How does an antibody hold a surface where charged and oily side chains lie side by side? Our target, an ABM domain-containing protein, offers a largely helical site that mixes carboxylates and lysines with phenylalanine, leucine and valine. A binder has to cover the nonpolar parts without leaving the charges cut off from water or a partner.

Here is the target: MAVKAYLEITMQIPAENRKAAAKVYSDYRKPFLETIPGAESKALLVRDEDVQVLHGFDSIEHAEDYLKSEMFTKHVFPCLKPTWTADPEVRIFSVVG

And here is the starting antibody Fv: VH: EVQLVQSGAEVKKPGSSVKVSCKASGGTDSPSLVSWVRQAPGQGLEWMGGIYTLFNLKNYAQKFQGRVTITADESTSTAYMELSSLRSEDTAVYYCARTDFETPGNETVSWGQGTLVTVSS VL: NFMLTQPHSVSESPGKTVTISCTRSSGSIGRRDLYWYQQRPGSAPTTVIYRHDKRQSGVPDRFSGSIDSSSNSASLTISGLKTEDEADYYCQSLESFLSPAVFGGGTKLTVL

Predicted complex (target, then binder):
Amino acid sequence: MAVKAYLEITMQIPAENRKAAAKVYSDYRKPFLETIPGAESKALLVRDEDVQVLHGFDSIEHAEDYLKSEMFTKHVFPCLKPTWTADPEVRIFSVVG
Amino acid sequence: EVQLVQSGAEVKKPGSSVKVSCKASGGTDSPSLVSWVRQAPGQGLEWMGGIYTLFNLKNYAQKFQGRVTITADESTSTAYMELSSLRSEDTAVYYCARTDFETPGNETVSWGQGTLVTVSS
Amino acid sequence: NFMLTQPHSVSESPGKTVTISCTRSSGSIGRRDLYWYQQRPGSAPTTVIYRHDKRQSGVPDRFSGSIDSSSNSASLTISGLKTEDEADYYCQSLESFLSPAVFGGGTKLTVL
């Protein structure tokens, strides 16, 4: 399937918490790709300033459904929340190219 | 099951501000969407804005952009709507509505009792 | 931007069936983000239908919602009308749950 939408969740995670955040990403990568409707890709992106999980979906609607899903709201988000220092920046993009 | 109790009626002068509260009880600690909707006398429902409480993502109707501020306090399960630079046209009943996303495809939308705001000189 | 258009009023006798329409001006009428609310005189709104055809808990099964893609409209159907059904009815739709919502103008239902 082609990726038609990207969900970007960008987090301010200090260096001492990045190993814990990476573990949450690693623990949920395969379950995300296998069970979340429309999930096509997932990547962990790192800069000195921040950390981003980049999610590829087959539609904007499926990206929005993920943000409301049990996996995200009851598992991924609560496990990531202790690692960041500010509310995450959440953006959804359509793929045009 | 979820009950929303809003703050009491207010009478305001033009140019002032009003802050209406909406306290949820009987629900879970799960994230929710809280919307603010007003109804002028004899008129229909008008959406003002909302907040997704998980990460405080806010959206406002363009008509109210710059005059409305919506916030939430997770520790008290209370959402707030503040409307500034009040005019007589802002006289209305102000409602909060809360959407709880229980499972995929299953939602519950609850409404507060309404708060009358009267703007008069 | 889009608008939702409802008839200003409808009336019907107790025991009969009424249908209230909600027509979207641009873009496809969405199945996932369409709601119906009831507002009795002097009361706060209550939720009847979410996601175009699902009844909220406690709503009688004589209330139903549907979508007609060819007319780009949604309908609220109330069968076995009771005098207590006399109210204003509003449809609502969103571009998404993270974006601004739109209400229809409302329909006054009179039960004679």

Every structure and change in binding we discuss comes from computation, and none has been measured. Residues are numbered sequentially along each chain, not by an antibody scheme. Each step is compared with the current lead, the best design so far.

We begin with heavy-chain L54M, which is predicted to weaken binding. The leucine, in CDR-H2, rests against target F72, T73 and F77, while the methionine variant cannot be placed with confidence. Perhaps the more flexible side chain fits this patch less well. We keep leucine.

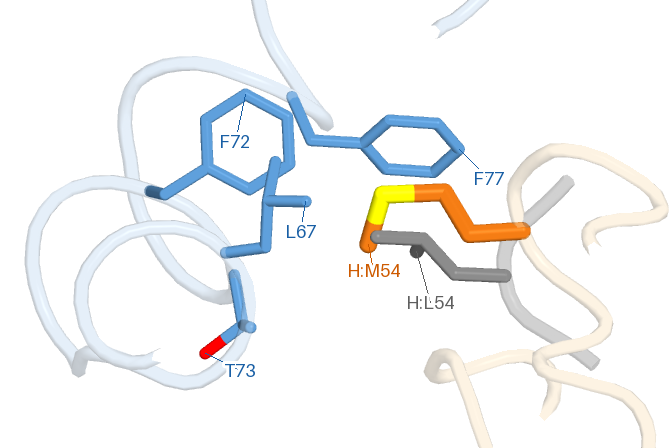
Heavy-chain L54M beside target L67, F72, T73 and F77, with the old side chain gray, the new one orange and target residues blue. Here and below, any dashes link polar atoms that lie close in one sampled model; the text goes by what most predictions agree on, which may be fewer bonds.

Next, heavy-chain F55L and F101Y together are predicted to strengthen binding greatly. In CDR-H2, the smaller leucine still touches target F72 and F77 but gives up P88 and V90. In CDR-H3, tyrosine lies against target K68, as phenylalanine does.

Elsewhere, heavy-chain L57 takes over target V90, heavy-chain P31 meets target K68, and heavy-chain D29 gains a backbone hydrogen bond to target K74. Less bulk may let the loops settle, though we cannot credit either mutation alone. This becomes the current lead.

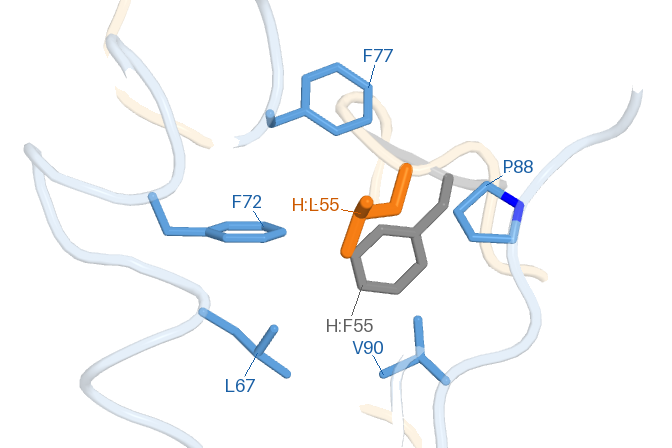
Heavy-chain F55L with target L67, F72, F77, P88 and V90.

With heavy-chain P31R and light-chain R32H, the antibody is predicted to bind far worse. The CDR-H1 proline sits against target K68 and T73. The CDR-L1 arginine forms a salt bridge with target D65, leans on E61 and hydrogen-bonds to its backbone. No reliable pose emerges for the variant, but losing that charge pair and putting arginine near a lysine are both plausible costs.

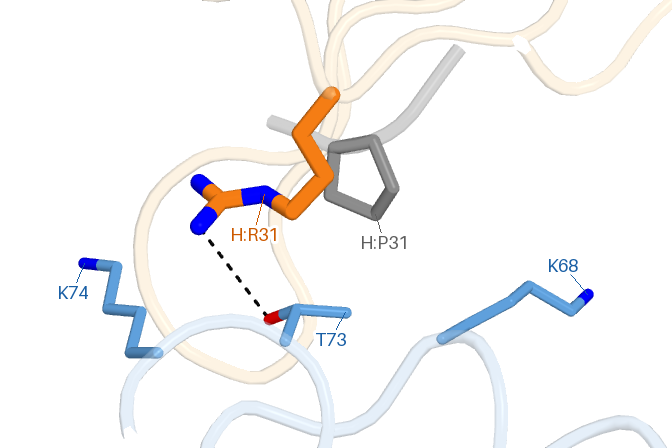
Heavy-chain P31R near target K68, T73 and K74.

Now heavy-chain L54I and L55I, a pair predicted to be deleterious. Position 54 keeps target F77 but loses T73, while position 55 adds V90. Meanwhile heavy-chain L57 loses target V90, and heavy-chain D29 its hydrogen bond. Isoleucine is about as oily as leucine but branches nearer the backbone, so shape seems to matter. Both leucines stay.

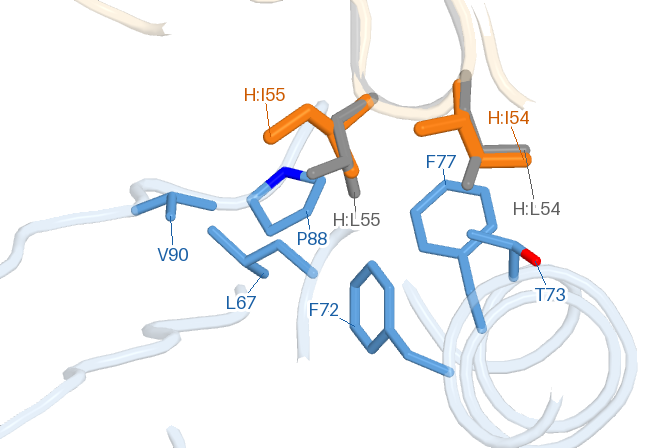
Heavy-chain L54I and L55I with target F72, T73, F77 and V90.

Combining heavy-chain Y52W with light-chain R32E is predicted to be severely damaging. In the current lead, this CDR-H2 tyrosine hydrogen-bonds to the backbone of target L67. The variant's placement is uncertain, so we reason from chemistry: tryptophan lacks the hydroxyl, and glutamate would face the like charges of target E61 and D65.

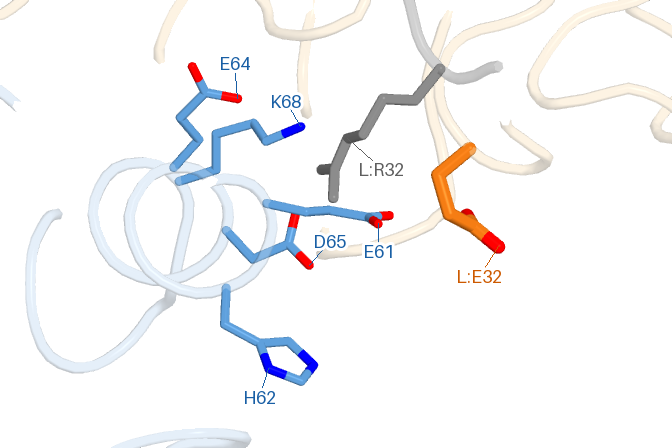
Light-chain R32E among target E61, H62, E64, D65 and K68.

At the same positions, heavy-chain Y52Q and light-chain R32N are predicted to weaken binding sharply. Again we have no dependable structure. Both amides can form hydrogen bonds, but they may be too short to reach the old partners, and asparagine cannot form a salt bridge. The current lead stands.

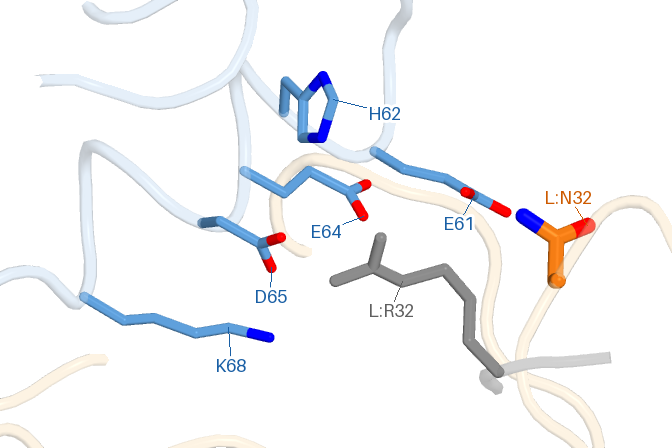
Light-chain R32N laid onto the earlier design's pose, near target E61, E64, D65 and K68.

What about heavy-chain L57V with light-chain L98W? This variant is predicted to bind much worse. In CDR-L3, leucine only grazes target L67, whereas tryptophan spreads across E64, L67, V90 and I92, and other new contacts appear. But the shorter valine in CDR-H2 lets go of target V90, and heavy-chain D29, P31 and N56 lose their interactions with target K74, K68 and D87, respectively. The large ring may win its contacts by displacing the heavy chain. We take neither mutation.

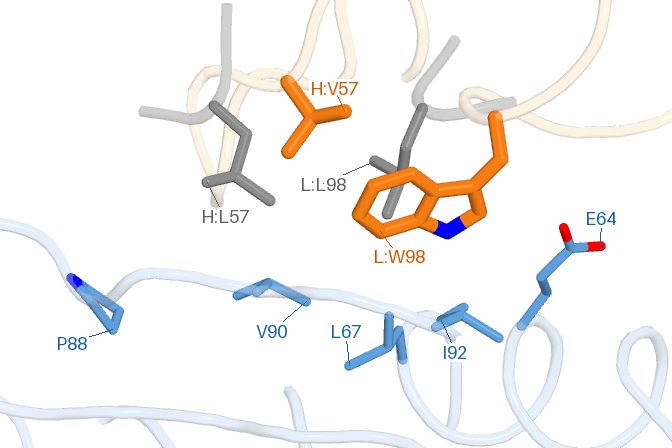
Light-chain L98W and heavy-chain L57V with target E64, L67, P88, V90 and I92.

The next step, light-chain E95D in CDR-L3, is predicted to be beneficial. Glutamate just brushes target E64, and aspartate makes no lasting contact. Shortening the side chain may ease repulsion between the acids, although the contacts offer little evidence. The mutation joins the current lead.

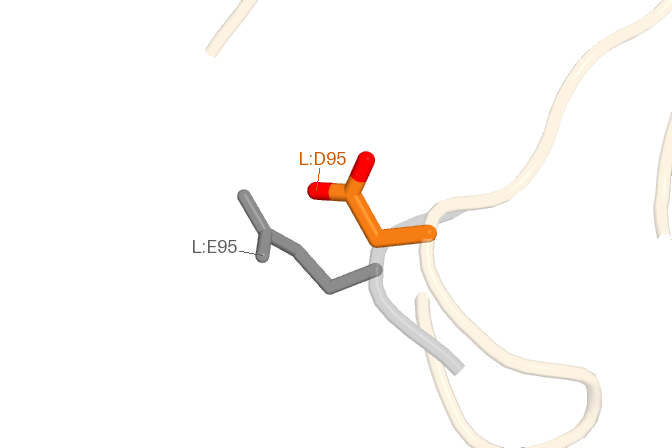
Light-chain E95D, with no target residue close enough to draw.

Heavy-chain D29Y, in CDR-H1, is predicted to weaken binding. Here the aspartate touches target K74 only lightly, and tyrosine finds no stable partner. Losing a negative charge near that lysine could be the cost, and we keep aspartate.

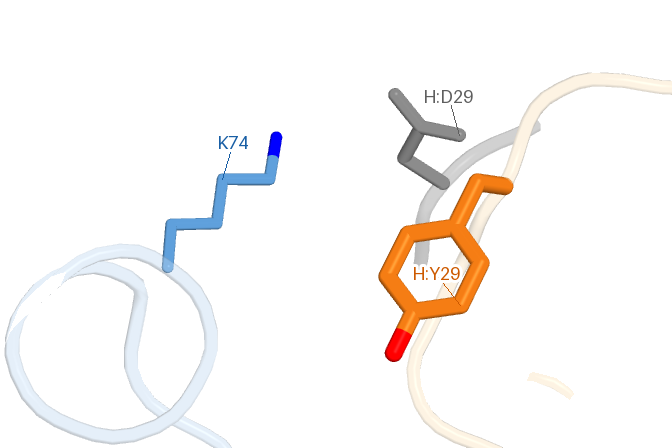
Heavy-chain D29Y and target K74.

Heavy-chain L54Y together with light-chain F97H is predicted to be highly deleterious. The leucine contacts target T73 and F77, and the CDR-L3 phenylalanine covers target E64, L67 and K68. Without a trustworthy pose, we can only suggest that tyrosine crowds its patch or that the more polar histidine packs poorly.

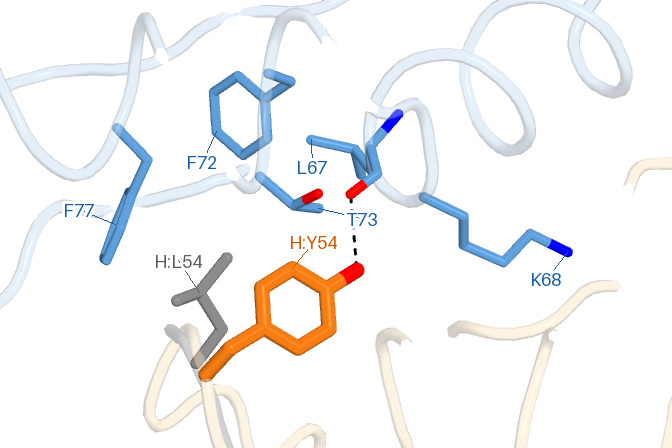
Heavy-chain L54Y with target L67, K68, F72, T73 and F77.

Turning to light-chain R31S in CDR-L1 and Q56A in CDR-L2, we get a design predicted to bind far worse. Neither original residue holds the target steadily; serine merely skims target E61, and alanine has no steady partner. Local contacts therefore do not explain the result.

Farther away, light-chain D33 gains a salt bridge to target K68 and light-chain L98 reaches target I92, while heavy-chain P31 and N56 lose target K68 and D87. That suggests a shift of the whole antibody. The current lead is unchanged.

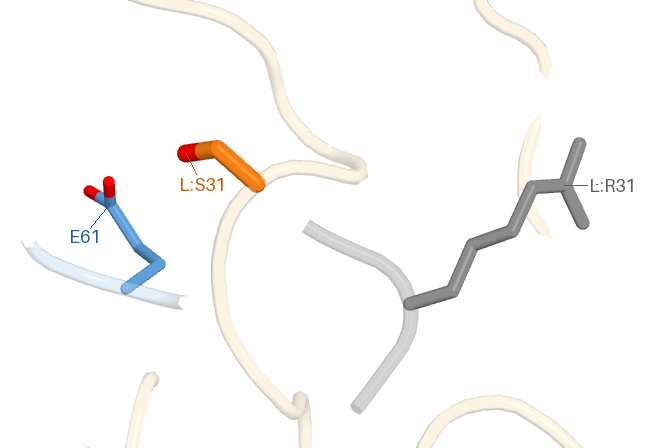
Light-chain R31S near target E61, with the old binder laid onto the new pose.

Light-chain S96N, in CDR-L3, is predicted to be damaging. Serine hydrogen-bonds to target E64, whereas asparagine only rests against it. The longer amide probably cannot match the hydroxyl's geometry, so serine stays.

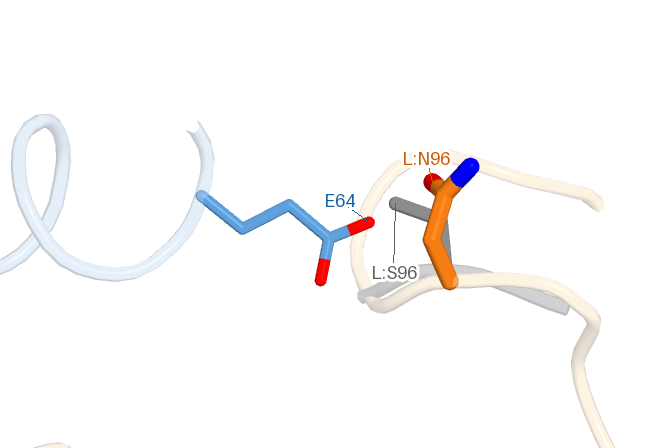
Light-chain S96N beside target E64.

Heavy-chain Y52M on its own is predicted to weaken binding greatly. Methionine cannot replace the tyrosine's hydrogen bond to the target L67 backbone, and the complex has no well-defined arrangement. With no accompanying mutation, this points to the tyrosine itself, whether its hydroxyl, its ring or both.

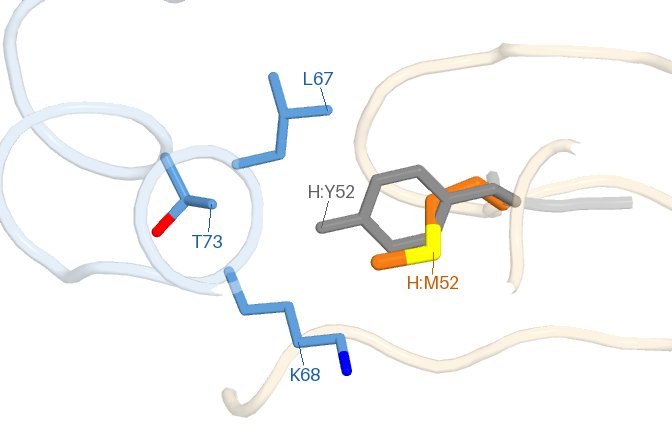
Heavy-chain Y52M with target L67, K68 and T73.

In CDR-H3, heavy-chain G105L and V109T are predicted to be advantageous. Neither original residue has a persistent contact, and afterward only the leucine brushes the target, at D65. Neighboring heavy-chain P104, however, now nestles against target D65 and K68, while light-chain R32 loses its hydrogen bond to the target E61 backbone. The pair may work by reshaping the loop, and both enter the current lead.

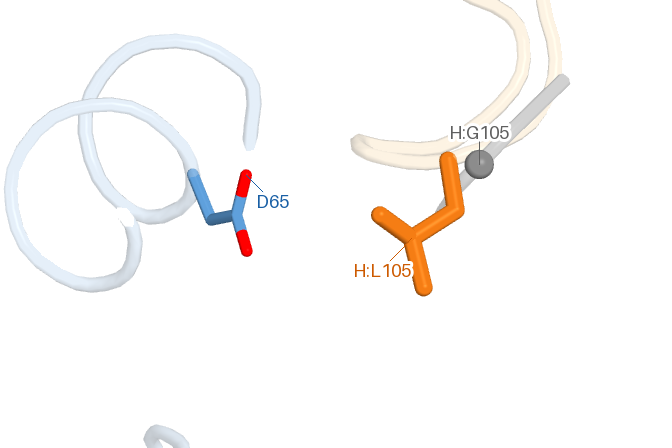
Heavy-chain G105L near target D65.

With heavy-chain L55W and light-chain R32S, the antibody is predicted to bind much worse. The leucine lies against target F72 and F77, and the arginine touches target E61 and pairs with D65. The variant cannot be positioned reliably; excess bulk, the missing charge or both could be responsible. Neither mutation is kept.

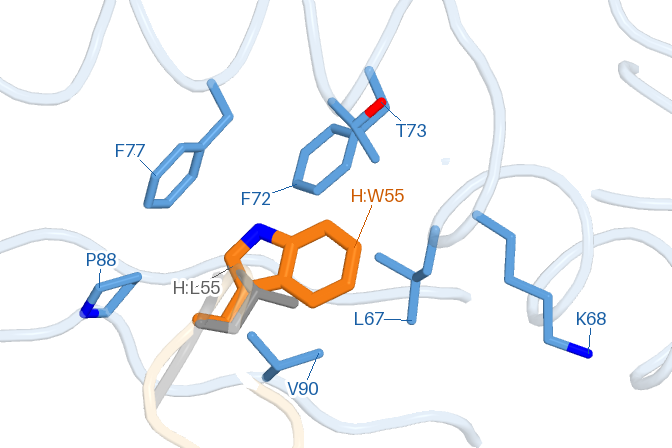
Heavy-chain L55W laid onto the earlier design's pose, with target F72, F77, P88 and V90.

The best design overall thus carries heavy-chain F55L, F101Y, G105L and V109T with light-chain E95D. It is predicted to bind far better than the start, through a confidently modelled interface.

Its sequence is: VH: EVQLVQSGAEVKKPGSSVKVSCKASGGTDSPSLVSWVRQAPGQGLEWMGGIYTLLNLKNYAQKFQGRVTITADESTSTAYMELSSLRSEDTAVYYCARTDYETPLNETTSWGQGTLVTVSS VL: NFMLTQPHSVSESPGKTVTISCTRSSGSIGRRDLYWYQQRPGSAPTTVIYRHDKRQSGVPDRFSGSIDSSSNSASLTISGLKTEDEADYYCQSLDSFLSPAVFGGGTKLTVL

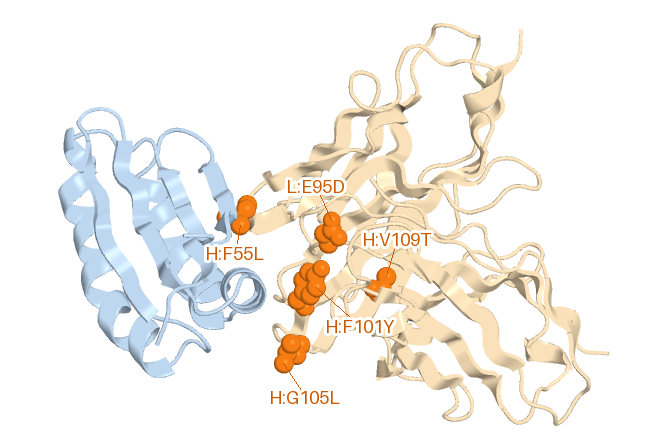
The whole final complex, with the target pale blue, the binder pale orange and side chains that differ from the start as orange spheres.

So what does this target want? Over its T73, F72, F77 and V90, the predictions favor leucines at heavy-chain 54, 55 and 57. They favor well-placed hydrogen bonds from heavy-chain Y52 to the target L67 backbone, heavy-chain N56 to target D87, and light-chain S96 to target E64. Around target K68 they favor rings: heavy-chain P31, Y101 and P104, and light-chain F97.

For charge, they favor arginine at light-chain 32 opposite target D65, aspartate at heavy-chain 29 near target K74, and the shorter acid at light-chain 95. Heavy-chain framework E74 also pairs with target K81, although no step tests it. Several preferences, including that for the arginine, rest only on paired mutations.

The predictions disfavor replacing heavy-chain Y52 or light-chain R32, enlarging or reshaping the leucines at heavy-chain 54 and 55, and gaining new packing at the expense of the hydrogen bonds to target D87 and E64.